# Minibinder variants against a bacterial ThiS family protein

The target was a bacterial ThiS family protein.

Target sequence: MSIEVEISPVFARYADNQVSVTVKGKTVGECLQDLVRQHPDLKKIILTREGKLQHSFDVFINGENAYPGEMEKPVRDGDKIHVVLLIHGG

Starting minibinder sequence: SPARFFFAKPDGFLAYFEVSERDGRKRLALRSKGRTQDLDRYIDALIALARDPAGDADAFPDDAPPEVARIVRLLLARGHRSFLREIARALEQ

Backbone model:
Amino acid sequence: MSIEVEISPVFARYADNQVSVTVKGKTVGECLQDLVRQHPDLKKIILTREGKLQHSFDVFINGENAYPGEMEKPVRDGDKIHVVLLIHGG
Amino acid sequence: SPARFFFAKPDGFLAYFEVSERDGRKRLALRSKGRTQDLDRYIDALIALARDPAGDADAFPDDAPPEVARIVRLLLARGHRSFLREIARALEQ
């Protein structure tokens, strides 16, 4: 089993028109690095040059907001991660 | 199958607009934990708003649920009309 990352349909064109991508990793940060490795065009959209989450996004693990410290939070096989637009700046 | 447009609400909770089909008719809902708001009556208004680059949130029906009206206003104010356009595209398929 592995982890699913669900991305906004508005960005699906940068992921071969997929809204869900299967990734590997032990933390959110590792999962997002695997995501952008598979779909390099997502990197500048969701990550900063320093490899941090862009401020315009939030991350949820199994429907729960992972903020703060989201990149270091552990994940397990079968978890679902949502990378979503944050409407109101945080 | 349904199309789900996820976002984080200002209060930090996960929500999504869901576009689905029942009996050959498009359906629209706003879903969050423990809540669903039926938006079928506002499908045409949302499509019109998404299509008009000069349109603002004041063009959205004033009888819409207050949370939905607030979300639409925030999306437009923060420059996320493309989010509405993708929902409209799914409604028009």
């Amino acid at each position: 089993m592995s982890i699913e990352v669900e991305i906004s349909p508005v960005f699906a064109r940068y992921a071969d028109n997929q809204v869900s991508v299967t990734v590997k990793g032990k933390t959110v940060g590792e999962c997002l690095q695997d995501l952008v490795r598979q779909h390099p065009d997502l990197k500048k959209i969701i990550l900063t040059r320093e490899g941090k989450l862009q401020h315009s996004f939030d991350v949820f693990i199994n429907g729960e907001n992972a903020y703060p410290g989201e990149m270091e939070k552990p994940v397990r096989d079968g978890d679902k991660i949502h990378v979503v637009l944050l409407i109101h700046g945080g | 199958s349904p199309a789900r447009f996820f976002f984080a609400k200002p209060d930090g909770f996960l929500a999504y607009f869901e576009v689905s089909e029942r009996d050959g008719r498009k359906r629209l809902a706003l879903r969050s934990k423990g809540r669903t708001q039926d938006l079928d009556r506002y499908i045409d208004a949302l499509i019109a708003l998404a299509r008009d680059p000069a349109g603002d949130a004041d063009a959205f029906p004033d009888d819409a649920p207050p949370e939905v009206a607030r979300i639409v206003r925030l999306l437009l104010a923060r420059g996320h009309r493309s989010f509405l356009r993708e929902i409209a595209r799914a409604l028009e398929q």

All structures and outcomes described here came from computational prediction, and none was confirmed by experiment.

## R78G

Binder R78, in helix 2, grazed target I87, H88 and G89. Replacing it with glycine gave a better predicted binder, which became the incumbent. G78 made no consistent target contact, so the benefit may have come from removing a long, charged side chain that fitted poorly beside the target's tail.

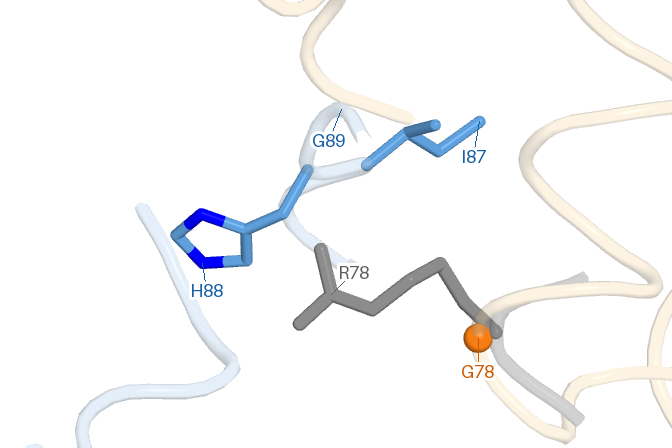
R78G near target I87, H88 and G89, with the old side chain gray, the new one orange and target residues blue. Throughout, dashed lines are the polar contacts of just the one model drawn; the text counts only contacts that most of the models share.

## R4Q and E86D

Binder R4, in strand 1, lightly touched target P9, while E86, in helix 3, rested against target V10. The variant carrying R4Q and E86D was a far poorer predicted binder and could not be placed reliably on the target. Aspartate kept the charge but may have lacked glutamate's reach, although R4Q could equally have been responsible.

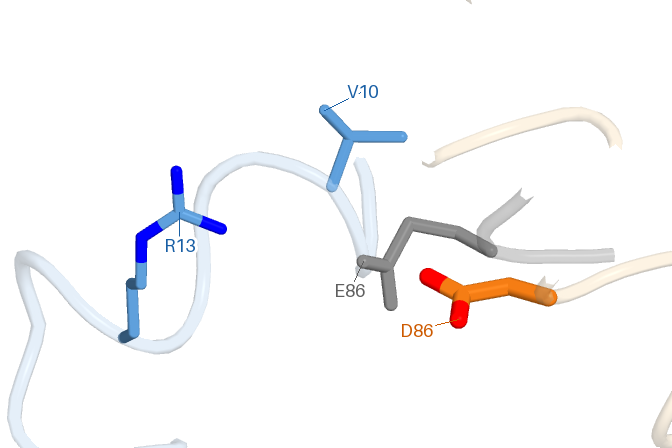
E86D, superposed on the incumbent's pose, with target V10 and R13.

## K9R and F83L

Binder K9, in strand 1, brushed target L86 and I87, and F83, in helix 3, lay against target V10 and L85. Together, K9R and F83L left predicted binding essentially unchanged and were not retained. R9 remained peripheral, and L83 contacted only V10. Binder H80 gained target I87, while binder L74 lost target G89. A smaller hydrophobic residue therefore seemed tolerable at position 83.

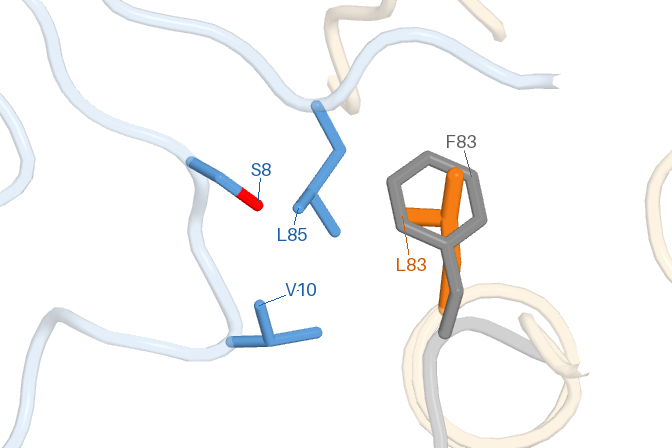
F83L with target S8, V10 and L85.

## F6E and A8G

Both mutations fell in strand 1. Binder F6 covered target H82 and V84, while A8 nestled against target D58, F60 and L86 and formed backbone hydrogen bonds with L85 and I87. The result was a far poorer predicted binder with no dependable binding mode. Glutamate probably suited the largely nonpolar patch badly, and glycine may have loosened the strand pairing; their effects were not separated.

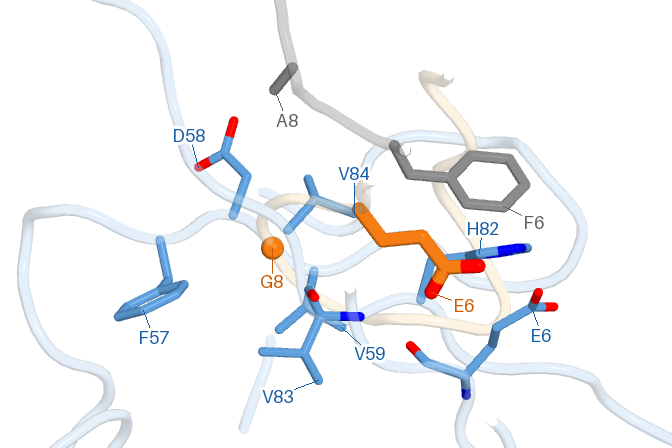
A8G and F6E, superposed on the incumbent's pose, with target residues including E6, D58, H82 and V84.

## A8K

This mutation alone replaced the binder methyl group beside target D58, F60 and L86 with lysine. It produced a far poorer predicted binder, whose position on the target was uncertain. Despite the nearby acidic D58, a long, charged side chain apparently could not be accommodated where the strands paired.

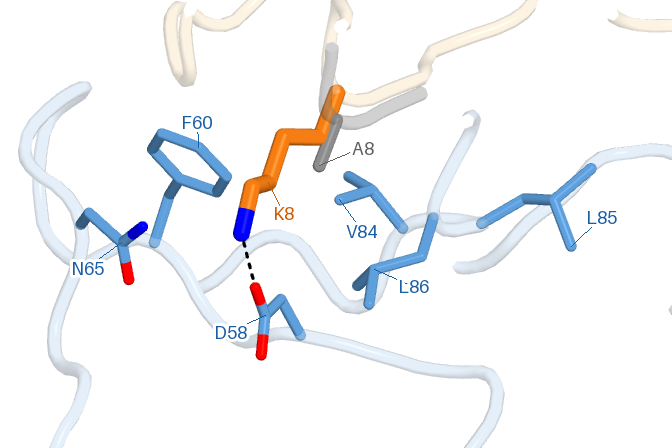
A8K with target D58, F60, N65, V84, L85 and L86.

## L74K and E86K

Binder L74, in helix 2, contacted target I87 and G89, and E86 contacted target V10. With lysine at both positions, the design was a much poorer predicted binder. K74 still reached I87 but lost G89, K86 stayed on V10, and binder F6 gained target E6. These modest shifts did not explain so large a decline. Placing charge against I87, or reversing it near target R13, may have been costly.

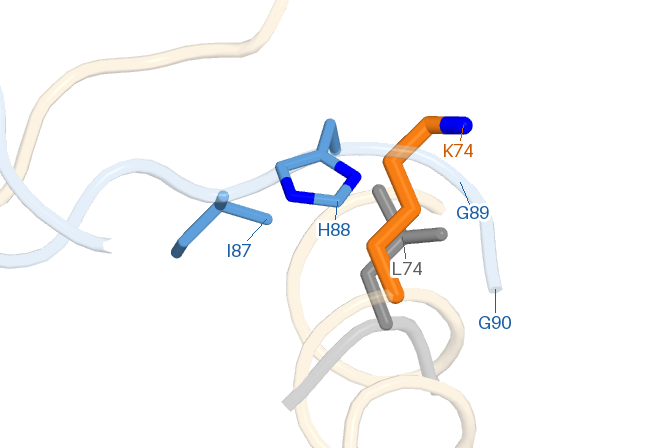
L74K with target I87, H88, G89 and G90.

## A77E

Binder A77, in helix 2, had no persistent contact with the target. The glutamate variant was neither a better nor a poorer predicted binder to any clear degree, and the incumbent stood. E77 also stayed clear of the target, which probably explained why the charge was tolerated.

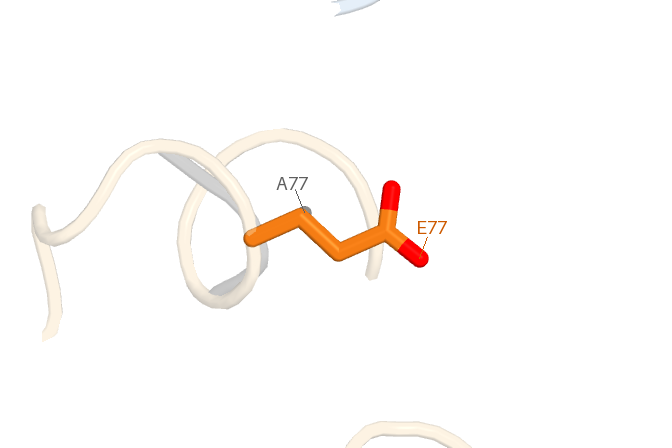
A77E, with no target residue close enough to be drawn.

## A8M and L14M

Methionine replaced both binder A8, beside target D58, F60 and L86, and binder L14, which lay in strand 2 against target F60, H82 and V84. This variant was a poorer predicted binder. Both positions kept their contacts, including the backbone hydrogen bonds at position 8. Binder F6 gained target E6 and binder F7 gained target L85, while binder L74 lost target G89. Crowding at position 8 was a plausible cause, but the contacts did not establish it.

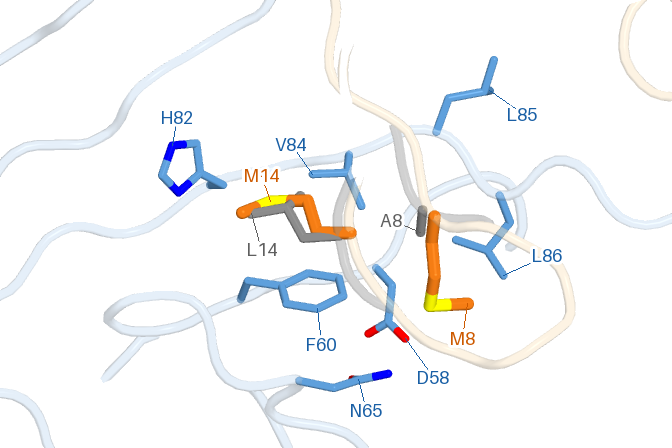
A8M and L14M with target residues including D58, F60, H82, V84 and L86.

## F7D and L74P

Binder F7, in strand 1, and L74 both leaned on target I87, with L74 also reaching G89. Introducing F7D and L74P made a far poorer predicted binder that lacked a credible pose. Aspartate removed hydrophobic cover from I87, and proline probably disrupted helix 2; either might have sufficed.

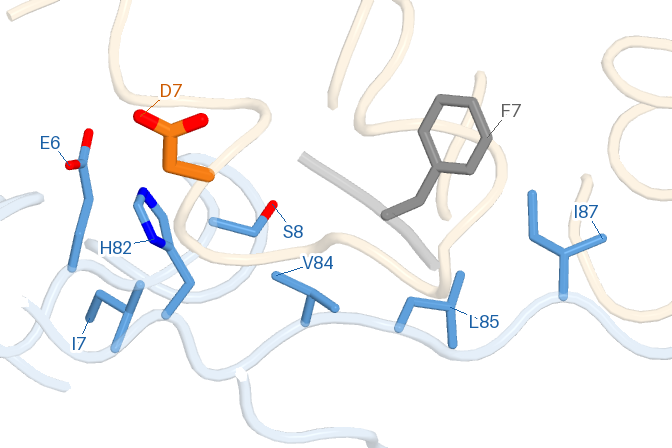
F7D, superposed on the incumbent's pose, with target residues including V84, L85 and I87.

## F5L and A8V

In strand 1, binder F5 lay against target P9, and A8 against target D58, F60 and L86. Although both replacements were nonpolar, the variant was a far poorer predicted binder, and no reliable complex emerged. Valine's branching close to the backbone may have hindered strand pairing, or leucine may have covered P9 less well than an aromatic ring.

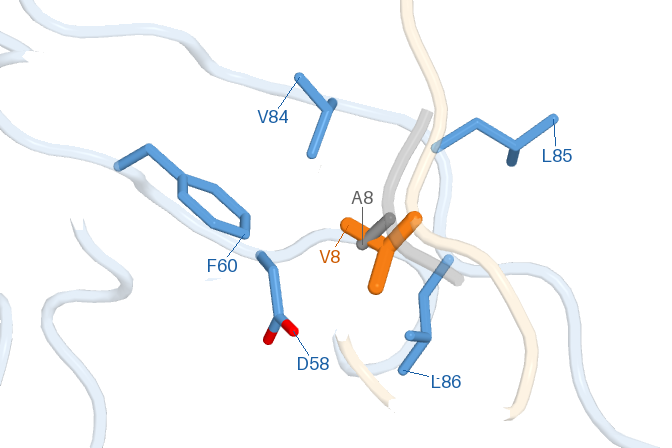
A8V with target D58, F60, V84, L85 and L86.

## L14M and A77E

This variant combined L14M, at the binder position facing target F60, H82 and V84, with A77E, away from the interface. A better predicted binder resulted, and both mutations entered the incumbent. M14 kept F60 and H82 but lost V84, E77 made no steady contact, and binder F6 gained target E6. Because A77E alone had been neutral, L14M was the likelier contributor, perhaps because flexible methionine fitted the aromatic rings better. That also implicated A8M in the earlier methionine pair.

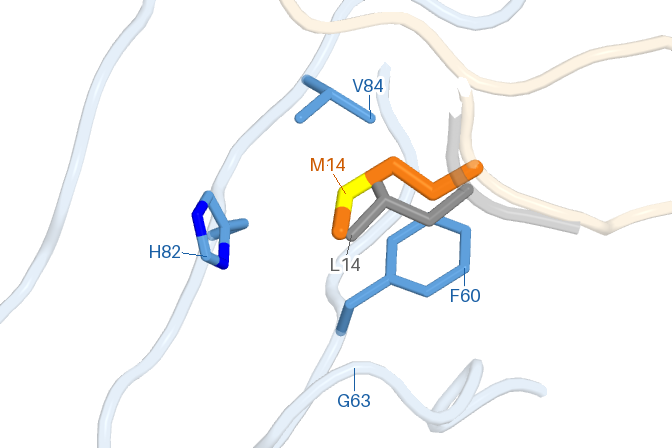
L14M with target F60, G63, H82 and V84.

## F5E and E86V

Binder F5 contacted target P9, while binder E86 touched target V10 and, in this incumbent, formed a salt bridge with target R13. Exchanging them for glutamate and valine yielded a far poorer predicted binder without a well-defined pose. The loss of ring packing on proline, of the salt bridge, or of both could have accounted for this.

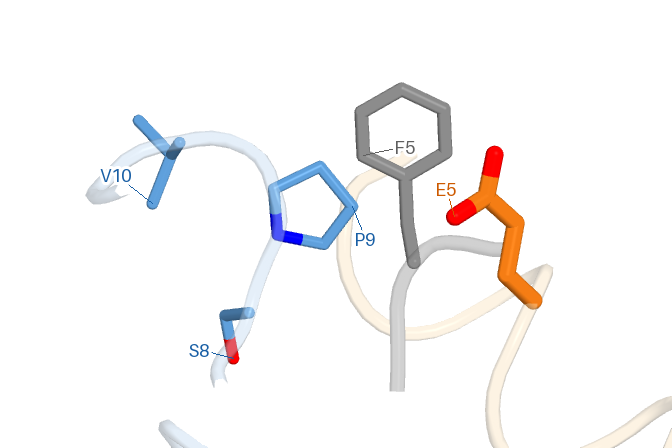
F5E with target S8, P9 and V10.

## M14Y

Tyrosine replaced binder M14, which sat against target F60 and H82. This single mutation made the design a far poorer predicted binder, and its placement became unreliable. A site that accepted leucine and methionine probably had too little room for a rigid aromatic ring.

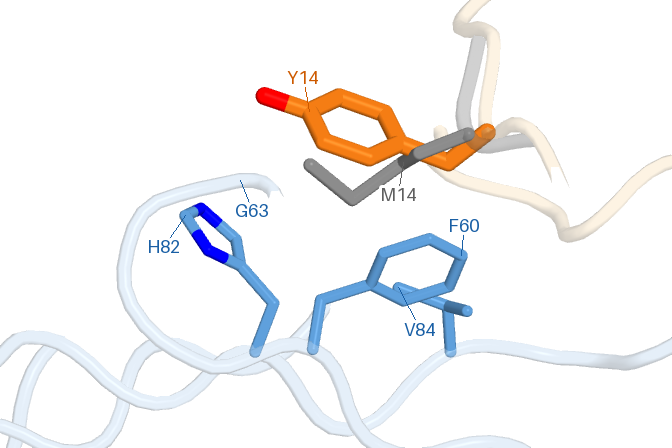
M14Y with target F60, G63, H82 and V84.

## S1R and M14L

S1R altered the binder's N-terminal residue, which had no regular target contact, and M14L restored leucine opposite target F60 and H82. The pair gave a poorer predicted binder. R1 stayed off the target, and L14 regained target V84. The decline was consistent with a preference for methionine despite leucine's extra contact, although an effect of S1R could not be excluded.

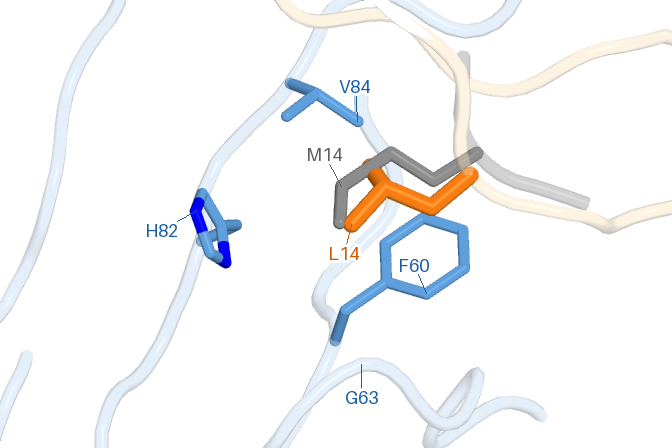
M14L with target F60, G63, H82 and V84.

## F5W and I43K

F5W enlarged the binder ring on target P9, and I43K changed a helix 1 residue that did not engage the target. Relative to the incumbent, this was a poorer predicted binder. W5 still contacted P9 and K43 remained outside the interface, but binder F83 lost target V10. The larger ring may have disturbed neighboring packing, or lysine may have unsettled the binder's fold.

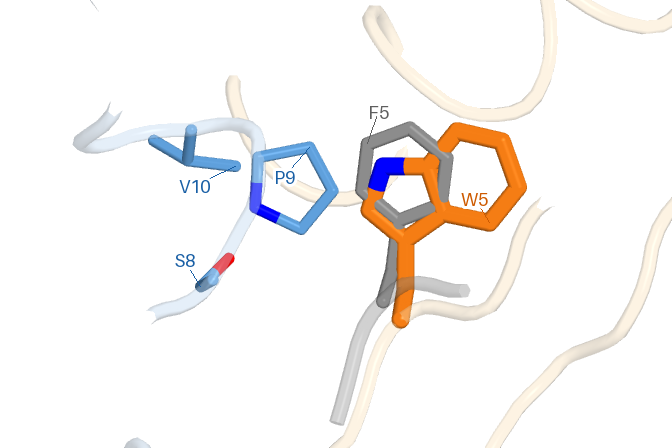
F5W with target S8, P9 and V10.

## D62A and G78Q

Neither binder D62, in a loop, nor G78, in helix 2, made lasting contact with the target. Changing them to alanine and glutamine produced a better predicted binder, and both mutations were carried forward. Q78 lay against target H88 and hydrogen-bonded to its backbone, while A62 remained apart from the target and binder I71 lost target I87. Glutamine, shorter than the original arginine and uncharged, plausibly suited the tail, but its contribution was not isolated from that of D62A.

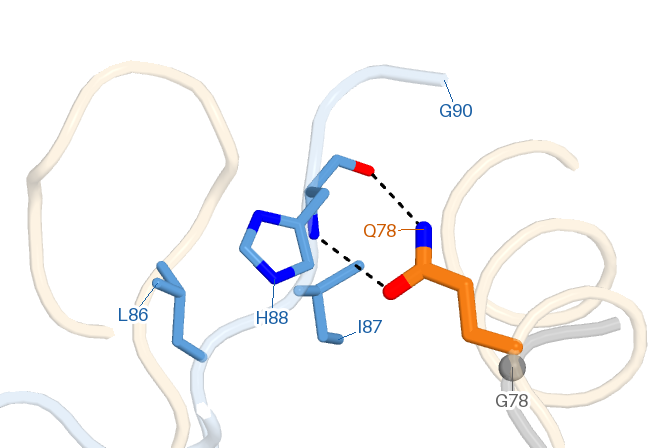
G78Q with target L86, I87, H88 and G90.

## F7A and Q78A

Alanine replaced binder F7, which covered target I87, and binder Q78, which contacted and hydrogen-bonded to target H88. The outcome was a far poorer predicted binder for which no trustworthy pose was found. Since earlier incumbents had tolerated glycine at position 78, losing the F7 ring was probably the more damaging change.

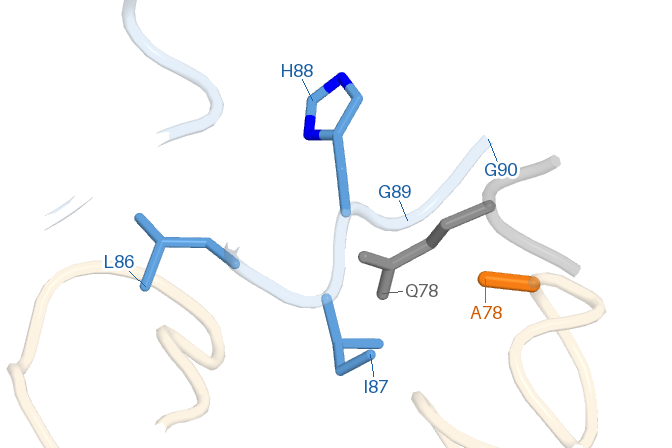
Q78A with target L86, I87, H88, G89 and G90.

## F7N

Here binder F7, the aromatic partner of target I87, was mutated alone. Asparagine made a far poorer predicted binder that could not be docked with confidence. This isolated position 7 and suggested that a large hydrophobic side chain was needed to cover I87, support the paired strand, or both.

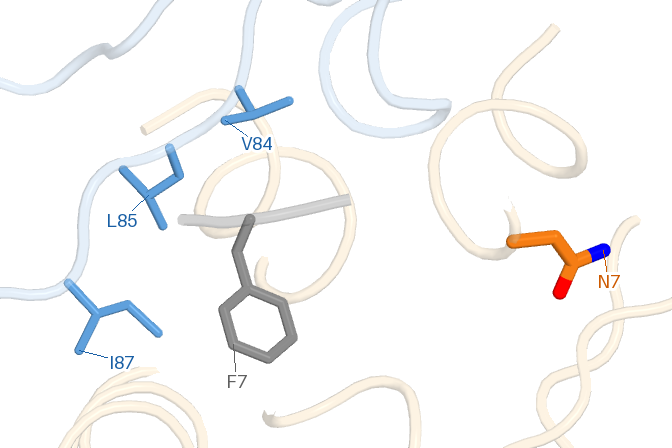
F7N, superposed on the incumbent's pose, with target V84, L85 and I87.

## Final design and target preferences

The best design was the incumbent formed by D62A and G78Q. It differed from the start by L14M, D62A, A77E and R78Q, and was a far better predicted binder with a confidently modelled interface.

Final sequence: SPARFFFAKPDGFMAYFEVSERDGRKRLALRSKGRTQDLDRYIDALIALARDPAGDADAFPADAPPEVARIVRLLLEQGHRSFLREIARALEQ

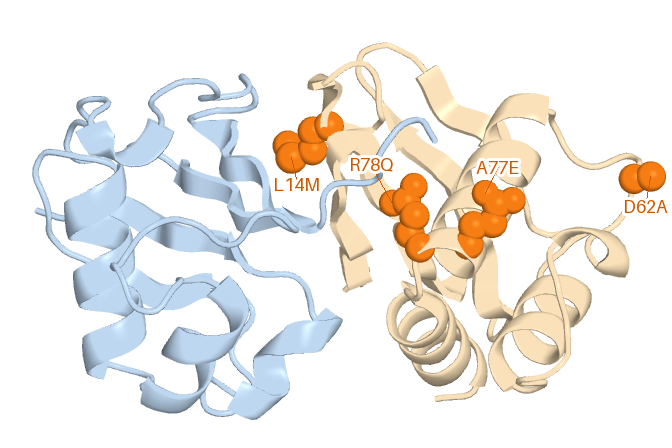
The final complex, with the target pale blue, the binder pale orange and side chains that differ from the start as orange spheres.

The predictions favored a binder strand paired with the backbone of target L85 and I87, with alanine at binder position 8 facing target D58, F60 and L86. Around it, they favored phenylalanine at position 7 against target I87, supported by binder L74 and L75. Phenylalanines at positions 5 and 6 covered target P9 and target H82 and V84, respectively, although each was tested only alongside another mutation.

At the margins, the preferred binder residues were flexible methionine at position 14 against target F60 and H82, neutral glutamine at position 78 beside target H88, and glutamate at position 86 near target V10 and R13. Position 83 appeared to accept either phenylalanine or leucine. The predictions argued against replacing A8, placing a small or polar residue at position 7, or introducing tyrosine at position 14 and, less directly, against adding charge on the target's nonpolar patches.